Nanobody design against a RelE/ParE family toxin

The target is a bacterial type II toxin-antitoxin system RelE/ParE family toxin.

Target sequence: MRIIWSPLAVDRASEIADYIAQDKPSAAEKWIDTVFSKVEQLKSSPEIGRIVPEIKDSQFRELIYGNYRIIYRIETKQISILTIRHGKQILPINEIRLQA

Starting nanobody, numbered sequentially rather than by an antibody scheme: EVQLVESGGGVVQPGGSLRLSCAASGFTFRYYPMYWYRQAAGIERELIASIAYRRPPYYVDSVKGRFTISRDNSENTMYLQMNSLRAEDTGLYYCAKGDGVDYDDGYNPDAMDYWGQGTLVTVSS

A model of the two together, with the target as the first chain:
Amino acid sequence: MRIIWSPLAVDRASEIADYIAQDKPSAAEKWIDTVFSKVEQLKSSPEIGRIVPEIKDSQFRELIYGNYRIIYRIETKQISILTIRHGKQILPINEIRLQA
Amino acid sequence: EVQLVESGGGVVQPGGSLRLSCAASGFTFRYYPMYWYRQAAGIERELIASIAYRRPPYYVDSVKGRFTISRDNSENTMYLQMNSLRAEDTGLYYCAKGDGVDYDDGYNPDAMDYWGQGTLVTVSS
Repeated sequence: MRIIWSPLAVDRASEIADYIAQDKPSAAEKWIDTVFSKVEQLKSSPEIGRIVPEIKDSQFRELIYGNYRIIYRIETKQISILTIRHGKQILPINEIRLQA
Repeated sequence: EVQLVESGGGVVQPGGSLRLSCAASGFTFRYYPMYWYRQAAGIERELIASIAYRRPPYYVDSVKGRFTISRDNSENTMYLQMNSLRAEDTGLYYCAKGDGVDYDDGYNPDAMDYWGQGTLVTVSS
């Protein structure tokens, strides 16, 4: 399946990497590379992420990396990476559903 | 608002060189794949080169070894260094970015939602 990143997901990844780089640039590079690698696993295993508990719709899933949630949607011919959020942030469920 | 502004086009003789720039704003430049397209008169735009995070640059066969794509994330600018220019390189050069990002899809022109105004390159004696 193809992986399509929303503009928001790219922006969130960049913001988080920049935040980490303020403390340690090498940690930021490792973080972003690991996120890309985890997302790549979805090409062959779209359902490895758990269902997003706030949404309770089996199409909306998440990968967990440390304190970060990678929110994605399984579609007919593609997987959309919708956003990346810190685990303590409240998910904007209505906006996430409309994005997909 | 996303804006892409090309510059650096002009008139050069065959064998000459030009360096094109694409100044970008309104999005997080560093991690977006960016593309150069070329349009000759009466022909659809064709992909010339692209640059993407964690990927080697792509070049169409007709420009390999002559053109070099690069980016400067601190200035939000992409470049195309064009050497050994030929008459067939004449055309309007555009930079582009997609709204949805596919880091693995090499270059689907239907995925490009944002285009610059273009910069004209004329190779003639």

All structures and binding effects here are model predictions, and experiments might show otherwise.

1. Relative to the starting design, A52G with G100A is predicted to bind far worse. A52 in CDR2 has no stable target contact, and G100 in CDR3 only grazes the target's I4 and W5. The variant cannot be placed reliably, which such sparse contacts do not explain.

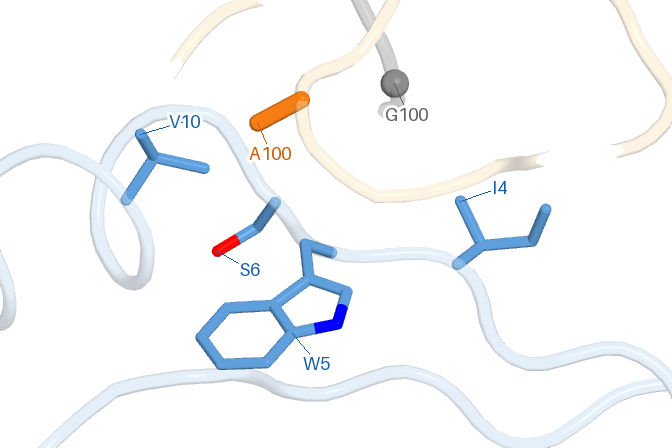
G100A overlaid on the earlier pose, with the old residue gray, the new one orange, and target I4, W5, S6 and V10 blue. Here and below, any dashes link polar atoms that lie close in one sampled model; the text follows the consensus of the predictions, so the two can differ.

2. The Y32Q/D102L variant's predicted affinity decreases sharply. Y32 in CDR1 rests on target P7 and V10, while D102 in CDR3 lies against target I4 and forms a salt bridge with R2. No dependable pose emerges, perhaps because an aromatic surface and a complementary charge disappear together.

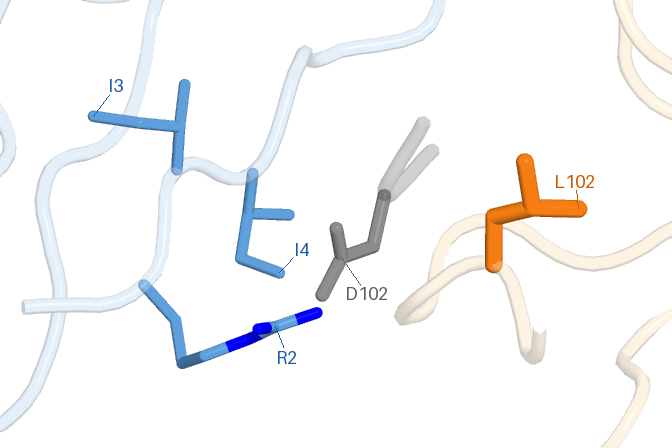
D102L overlaid on the earlier pose, beside target R2, I3 and I4.

3. The Y31N/R54Y/Y103R variant shows greatly reduced binding in the model. Beforehand, Y31 in CDR1 touches target S14 and I32, R54 in CDR2 pairs with target D33, and Y103 in CDR3 sits against target W5 and F36. Removing the charge beside an acid and adding one beside aromatic rings may help explain why the variant finds no clear placement.

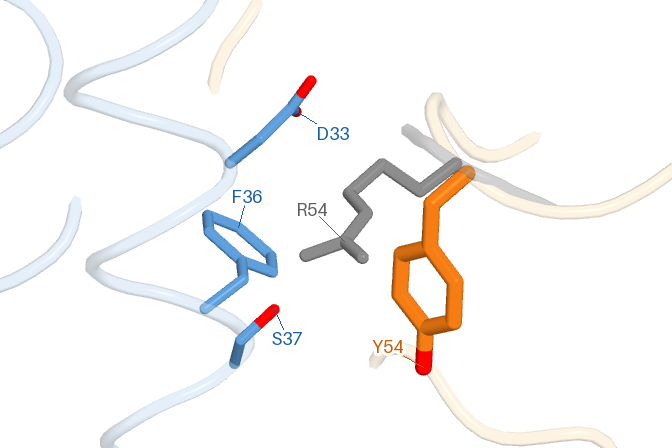
R54Y superimposed on the earlier pose, near target D33, F36 and S37.

4. Once R54N and D102E are in the sequence, affinity is expected to be much lower. The original residues form salt bridges with target D33 and R2, respectively. The new pose is uncertain, but asparagine lacks the charge for the first bridge, and the longer glutamate may fit the second poorly.

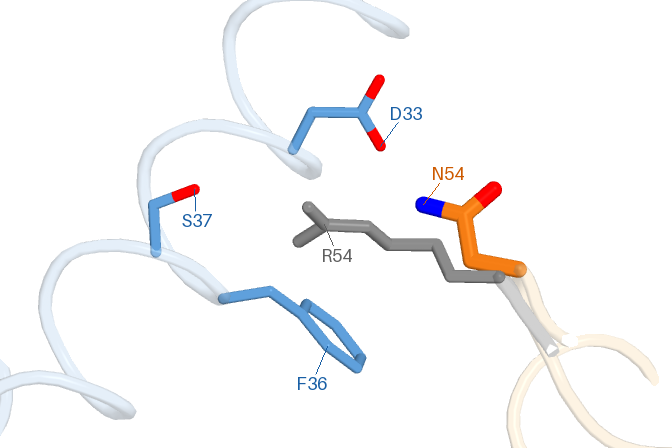
R54N superimposed on the earlier pose, near target D33, F36 and S37.

5. The CDR3 combination G98A/V101A/G106P is a predicted winner for binding. A101 keeps the backbone hydrogen bond to target W5 but gives up valine's contact with target V10. Positions 98 and 106 make no lasting contact before or after, so the contacts do not explain the gain; replacing flexible glycines may steady the loop. All three substitutions carry forward.

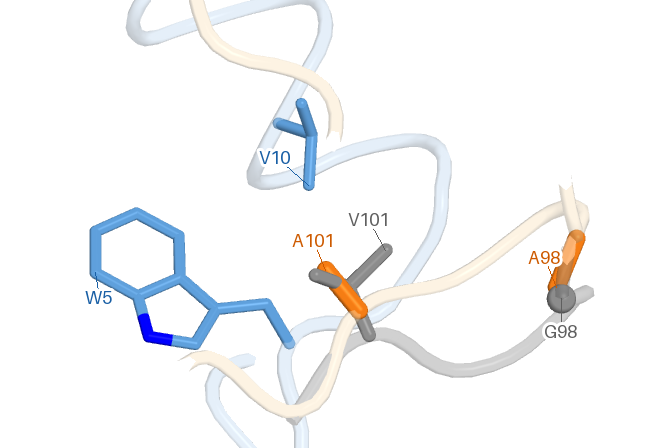
V101A and G98A, with target W5 and V10.

6. Relative to the best design so far, Y31T with Y53R is predicted to bind far worse. Y31 covers target S14, A17 and I32, while Y53 in CDR2 contacts target I32 and F36 and hydrogen-bonds to D33. The variant has no reliable pose, suggesting that this helical surface needs at least one of the rings.

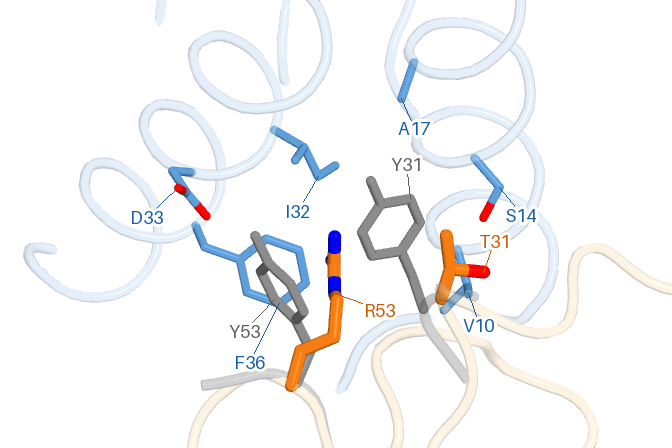
Y31T and Y53R overlaid on the earlier pose, with target S14, A17, I32, D33 and F36.

7. The T28G/D104L variant's computed affinity is roughly maintained. In CDR1, position 28 trades contact with target S14 for a backbone hydrogen bond to D11. In CDR3, L104 loses the salt bridge to target K43 but lies against I3, E40 and K43. Binder Y103 also gains contact with target V10, while binder R54 loses its bridge to target D33. These changes may cancel out, and neither substitution is kept.

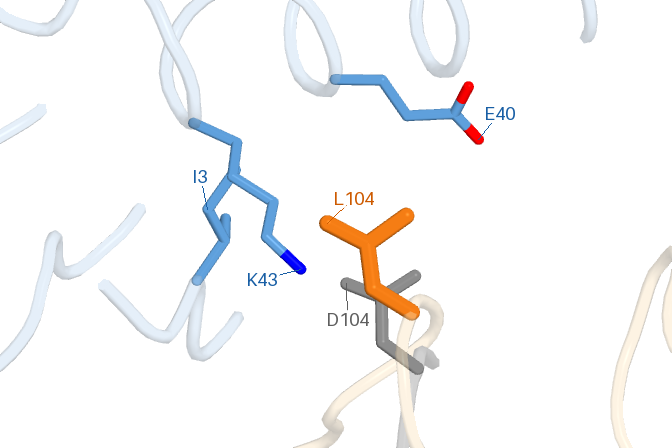
D104L among target I3, E40 and K43.

8. The R54G/D99Y/G100A variant shows reduced predicted binding. R54 bridges to target D33 and E40, hydrogen-bonds to S37 and leans on F36, and glycine does none of this. In CDR3, Y99 meets target P7 more fully than aspartate does, while position 100 still only brushes the target. Losing arginine is the likeliest cause, though it is not tested alone.

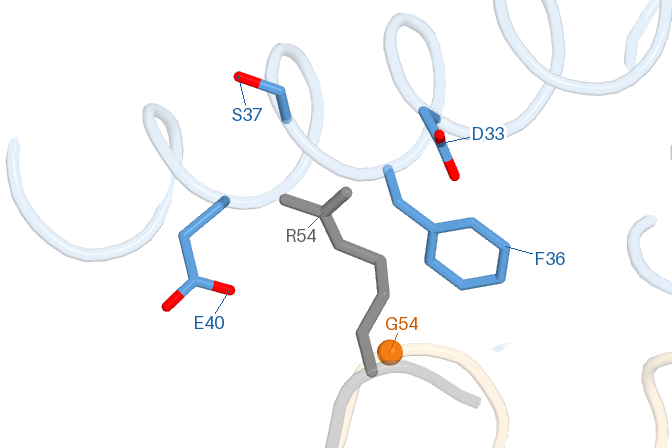
R54G facing target D33, F36, S37 and E40.

9. With D99F, A101M and Y103L in the sequence, affinity is expected to be much lower. D99 only grazes target P7, but A101 bonds to the backbone of target W5, and Y103 rests on target W5 and F36. No trustworthy pose results; added bulk at 99 and 101 or the missing ring at 103 could spoil the loop's fit.

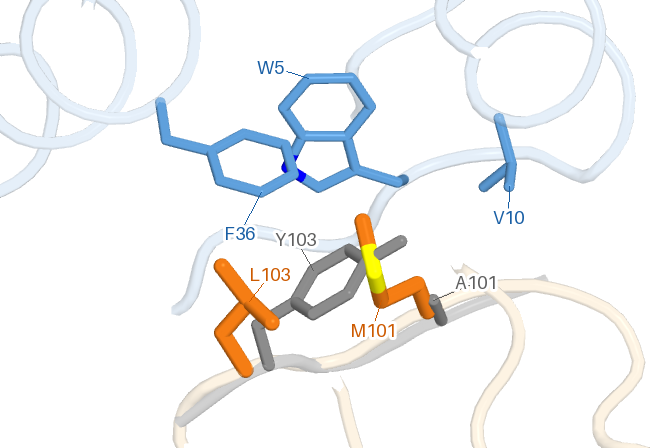
A101M and Y103L, with target W5, V10 and F36.

10. Y31S/R54Y/P109Y is a predicted loser for binding, by a wide margin. Serine removes the ring covering target S14, A17 and I32, tyrosine at 54 cannot form salt bridges with target D33 and E40, and CDR3 loses the proline touching target R2. Any of these may contribute, since the variant's placement is uncertain.

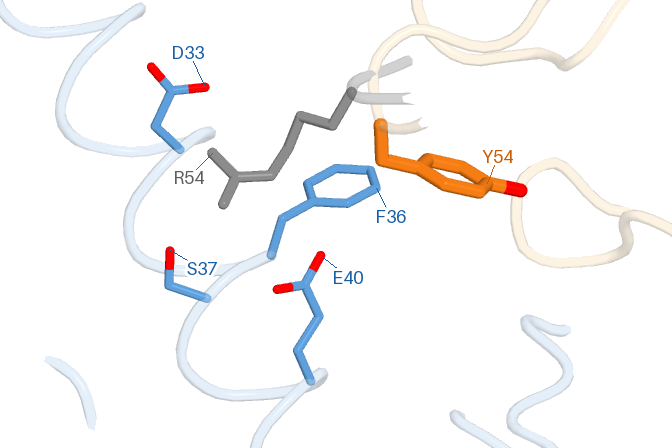
R54Y overlaid on the earlier pose, by target D33, F36, S37 and E40.

11. Relative to the best design so far, Y53E/Y103W/D104W is predicted to bind far worse. An acid replaces the tyrosine bonded to target D33, a larger ring replaces the one on target W5 and F36, and target K43 loses its charged partner. Repulsion and crowding are plausible, though there is no reliable pose to confirm either.

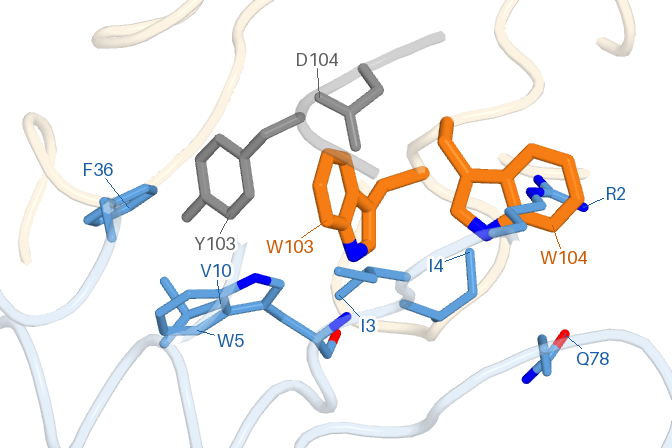
D104W and Y103W overlaid on the earlier pose, with target residues including I3, W5 and F36.

12. The Y53E/D102Y variant's modelled affinity decreases steeply. It gives up both the ring against target I32 and F36 and the charge paired with target R2, and settles into no clear pose. Glutamate may also be repelled by target D33.

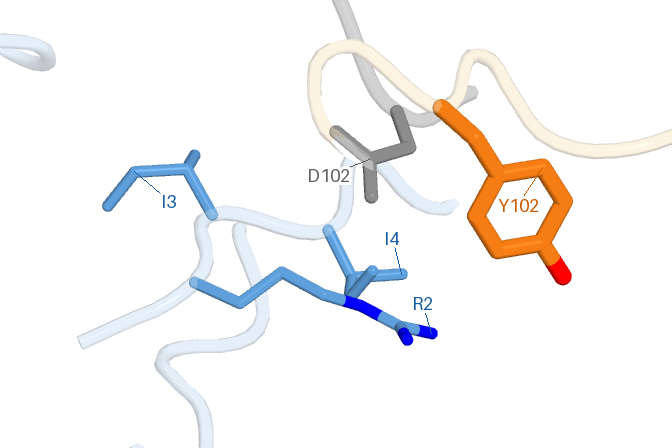
D102Y beside target R2, I3 and I4.

13. The G100I/D102I/Y103W variant shows greatly reduced binding in the model. The original residues follow the target's strand, with G100 skimming W5 to P7, D102 pairing with R2, and Y103 resting on W5 and nearby F36. The variant cannot be positioned with confidence, possibly because it adds bulk while removing a salt bridge.

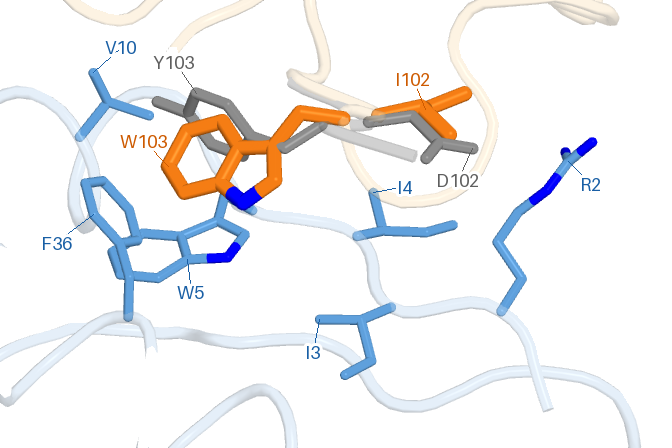
Y103W and D102I, with target R2, I4, W5 and F36.

14. Once T28N, Y31F and P109V are in place, affinity is expected to be lower. N28 keeps contact with target S14 and adds a hydrogen bond to D11. However, F31 retains target S14 and I32 without A17, position 109 lets go of target R2, and binder Y53 loses its hydrogen bond to target D33. These losses seem to outweigh the new bond.

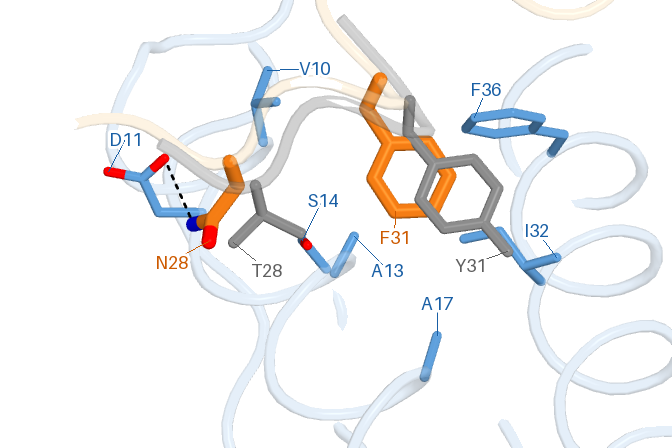
Y31F and T28N, with target D11, S14, A17 and I32.

15. T28N with D105S is a predicted winner for binding. N28 touches target S14 as threonine does, and position 105 in CDR3 has no persistent contact in either form. The contacts do not account for the gain, and neither substitution can be credited alone. Both carry forward.

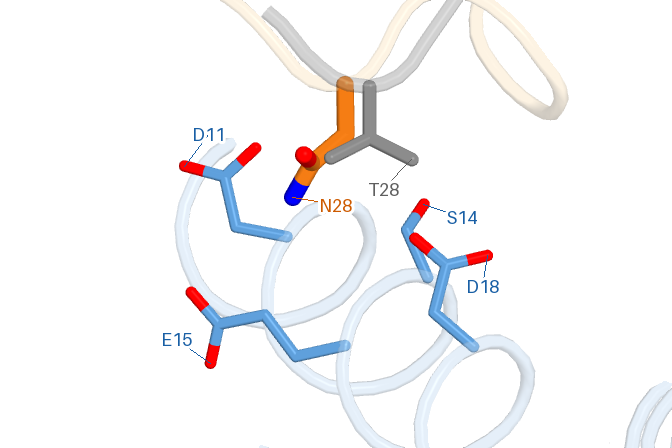
T28N near target D11, S14, E15 and D18.

16. Relative to the best design so far, N28T/D99Y/A101V is predicted to bind worse. T28 adds a hydrogen bond to target D11, position 99 stays on target P7, and the backbone bond from 101 to target W5 survives. Elsewhere, binder D110 gains a salt bridge to target R2, but in CDR2, Y53 and R54 lose hydrogen bonds to target D33, and R55 loses its bridge to target E40. The cost may therefore come from a shift in how CDR2 sits.

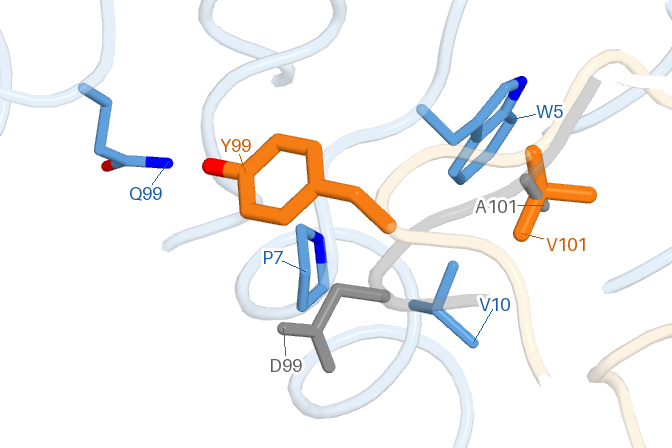
A101V and D99Y, with target W5, P7, V10 and Q99.

The best design overall is design 15, carrying T28N, G98A, V101A, D105S and G106P. It is predicted to bind far better than the start, with moderate confidence in the modelled interface.

Final sequence: EVQLVESGGGVVQPGGSLRLSCAASGFNFRYYPMYWYRQAAGIERELIASIAYRRPPYYVDSVKGRFTISRDNSENTMYLQMNSLRAEDTGLYYCAKADGADYDSPYNPDAMDYWGQGTLVTVSS

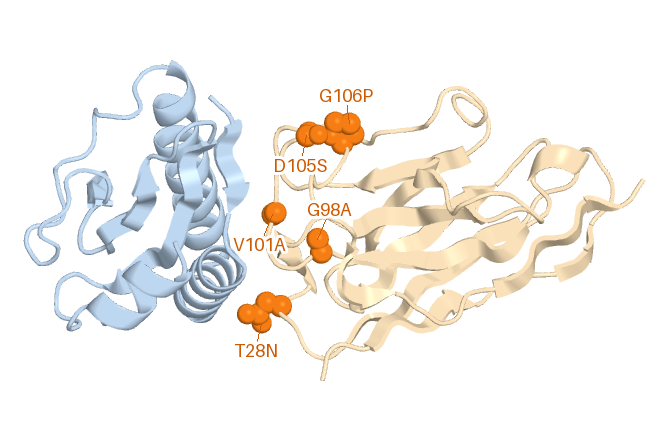
The final complex, with the target pale blue, the binder pale orange and side chains that differ from the start as orange spheres.

The predictions favor a binder with aromatic side chains on the target's helices and adjoining strand: Y31 on target S14, A17 and I32; Y32 on target P7, V10 and D11; Y53 on target I32, D33 and F36; and Y103 on target W5 and F36. Around these, they favor complementary charges, with binder R54 and R55 toward target D33 and E40, and binder D102 toward target R2. Binder D104 pairs with target K43, although leucine is tolerated there alongside T28G.

Position 101 holds target W5 through its backbone, and alanine suffices. The predicted gains come from sets of modest substitutions that leave the interface tyrosines and charged partners in place. The predictions argue against replacing those tyrosines, R54 or D102, and against adding bulk at positions 99 to 103. Because every design changes several residues, these preferences are inferred from combinations.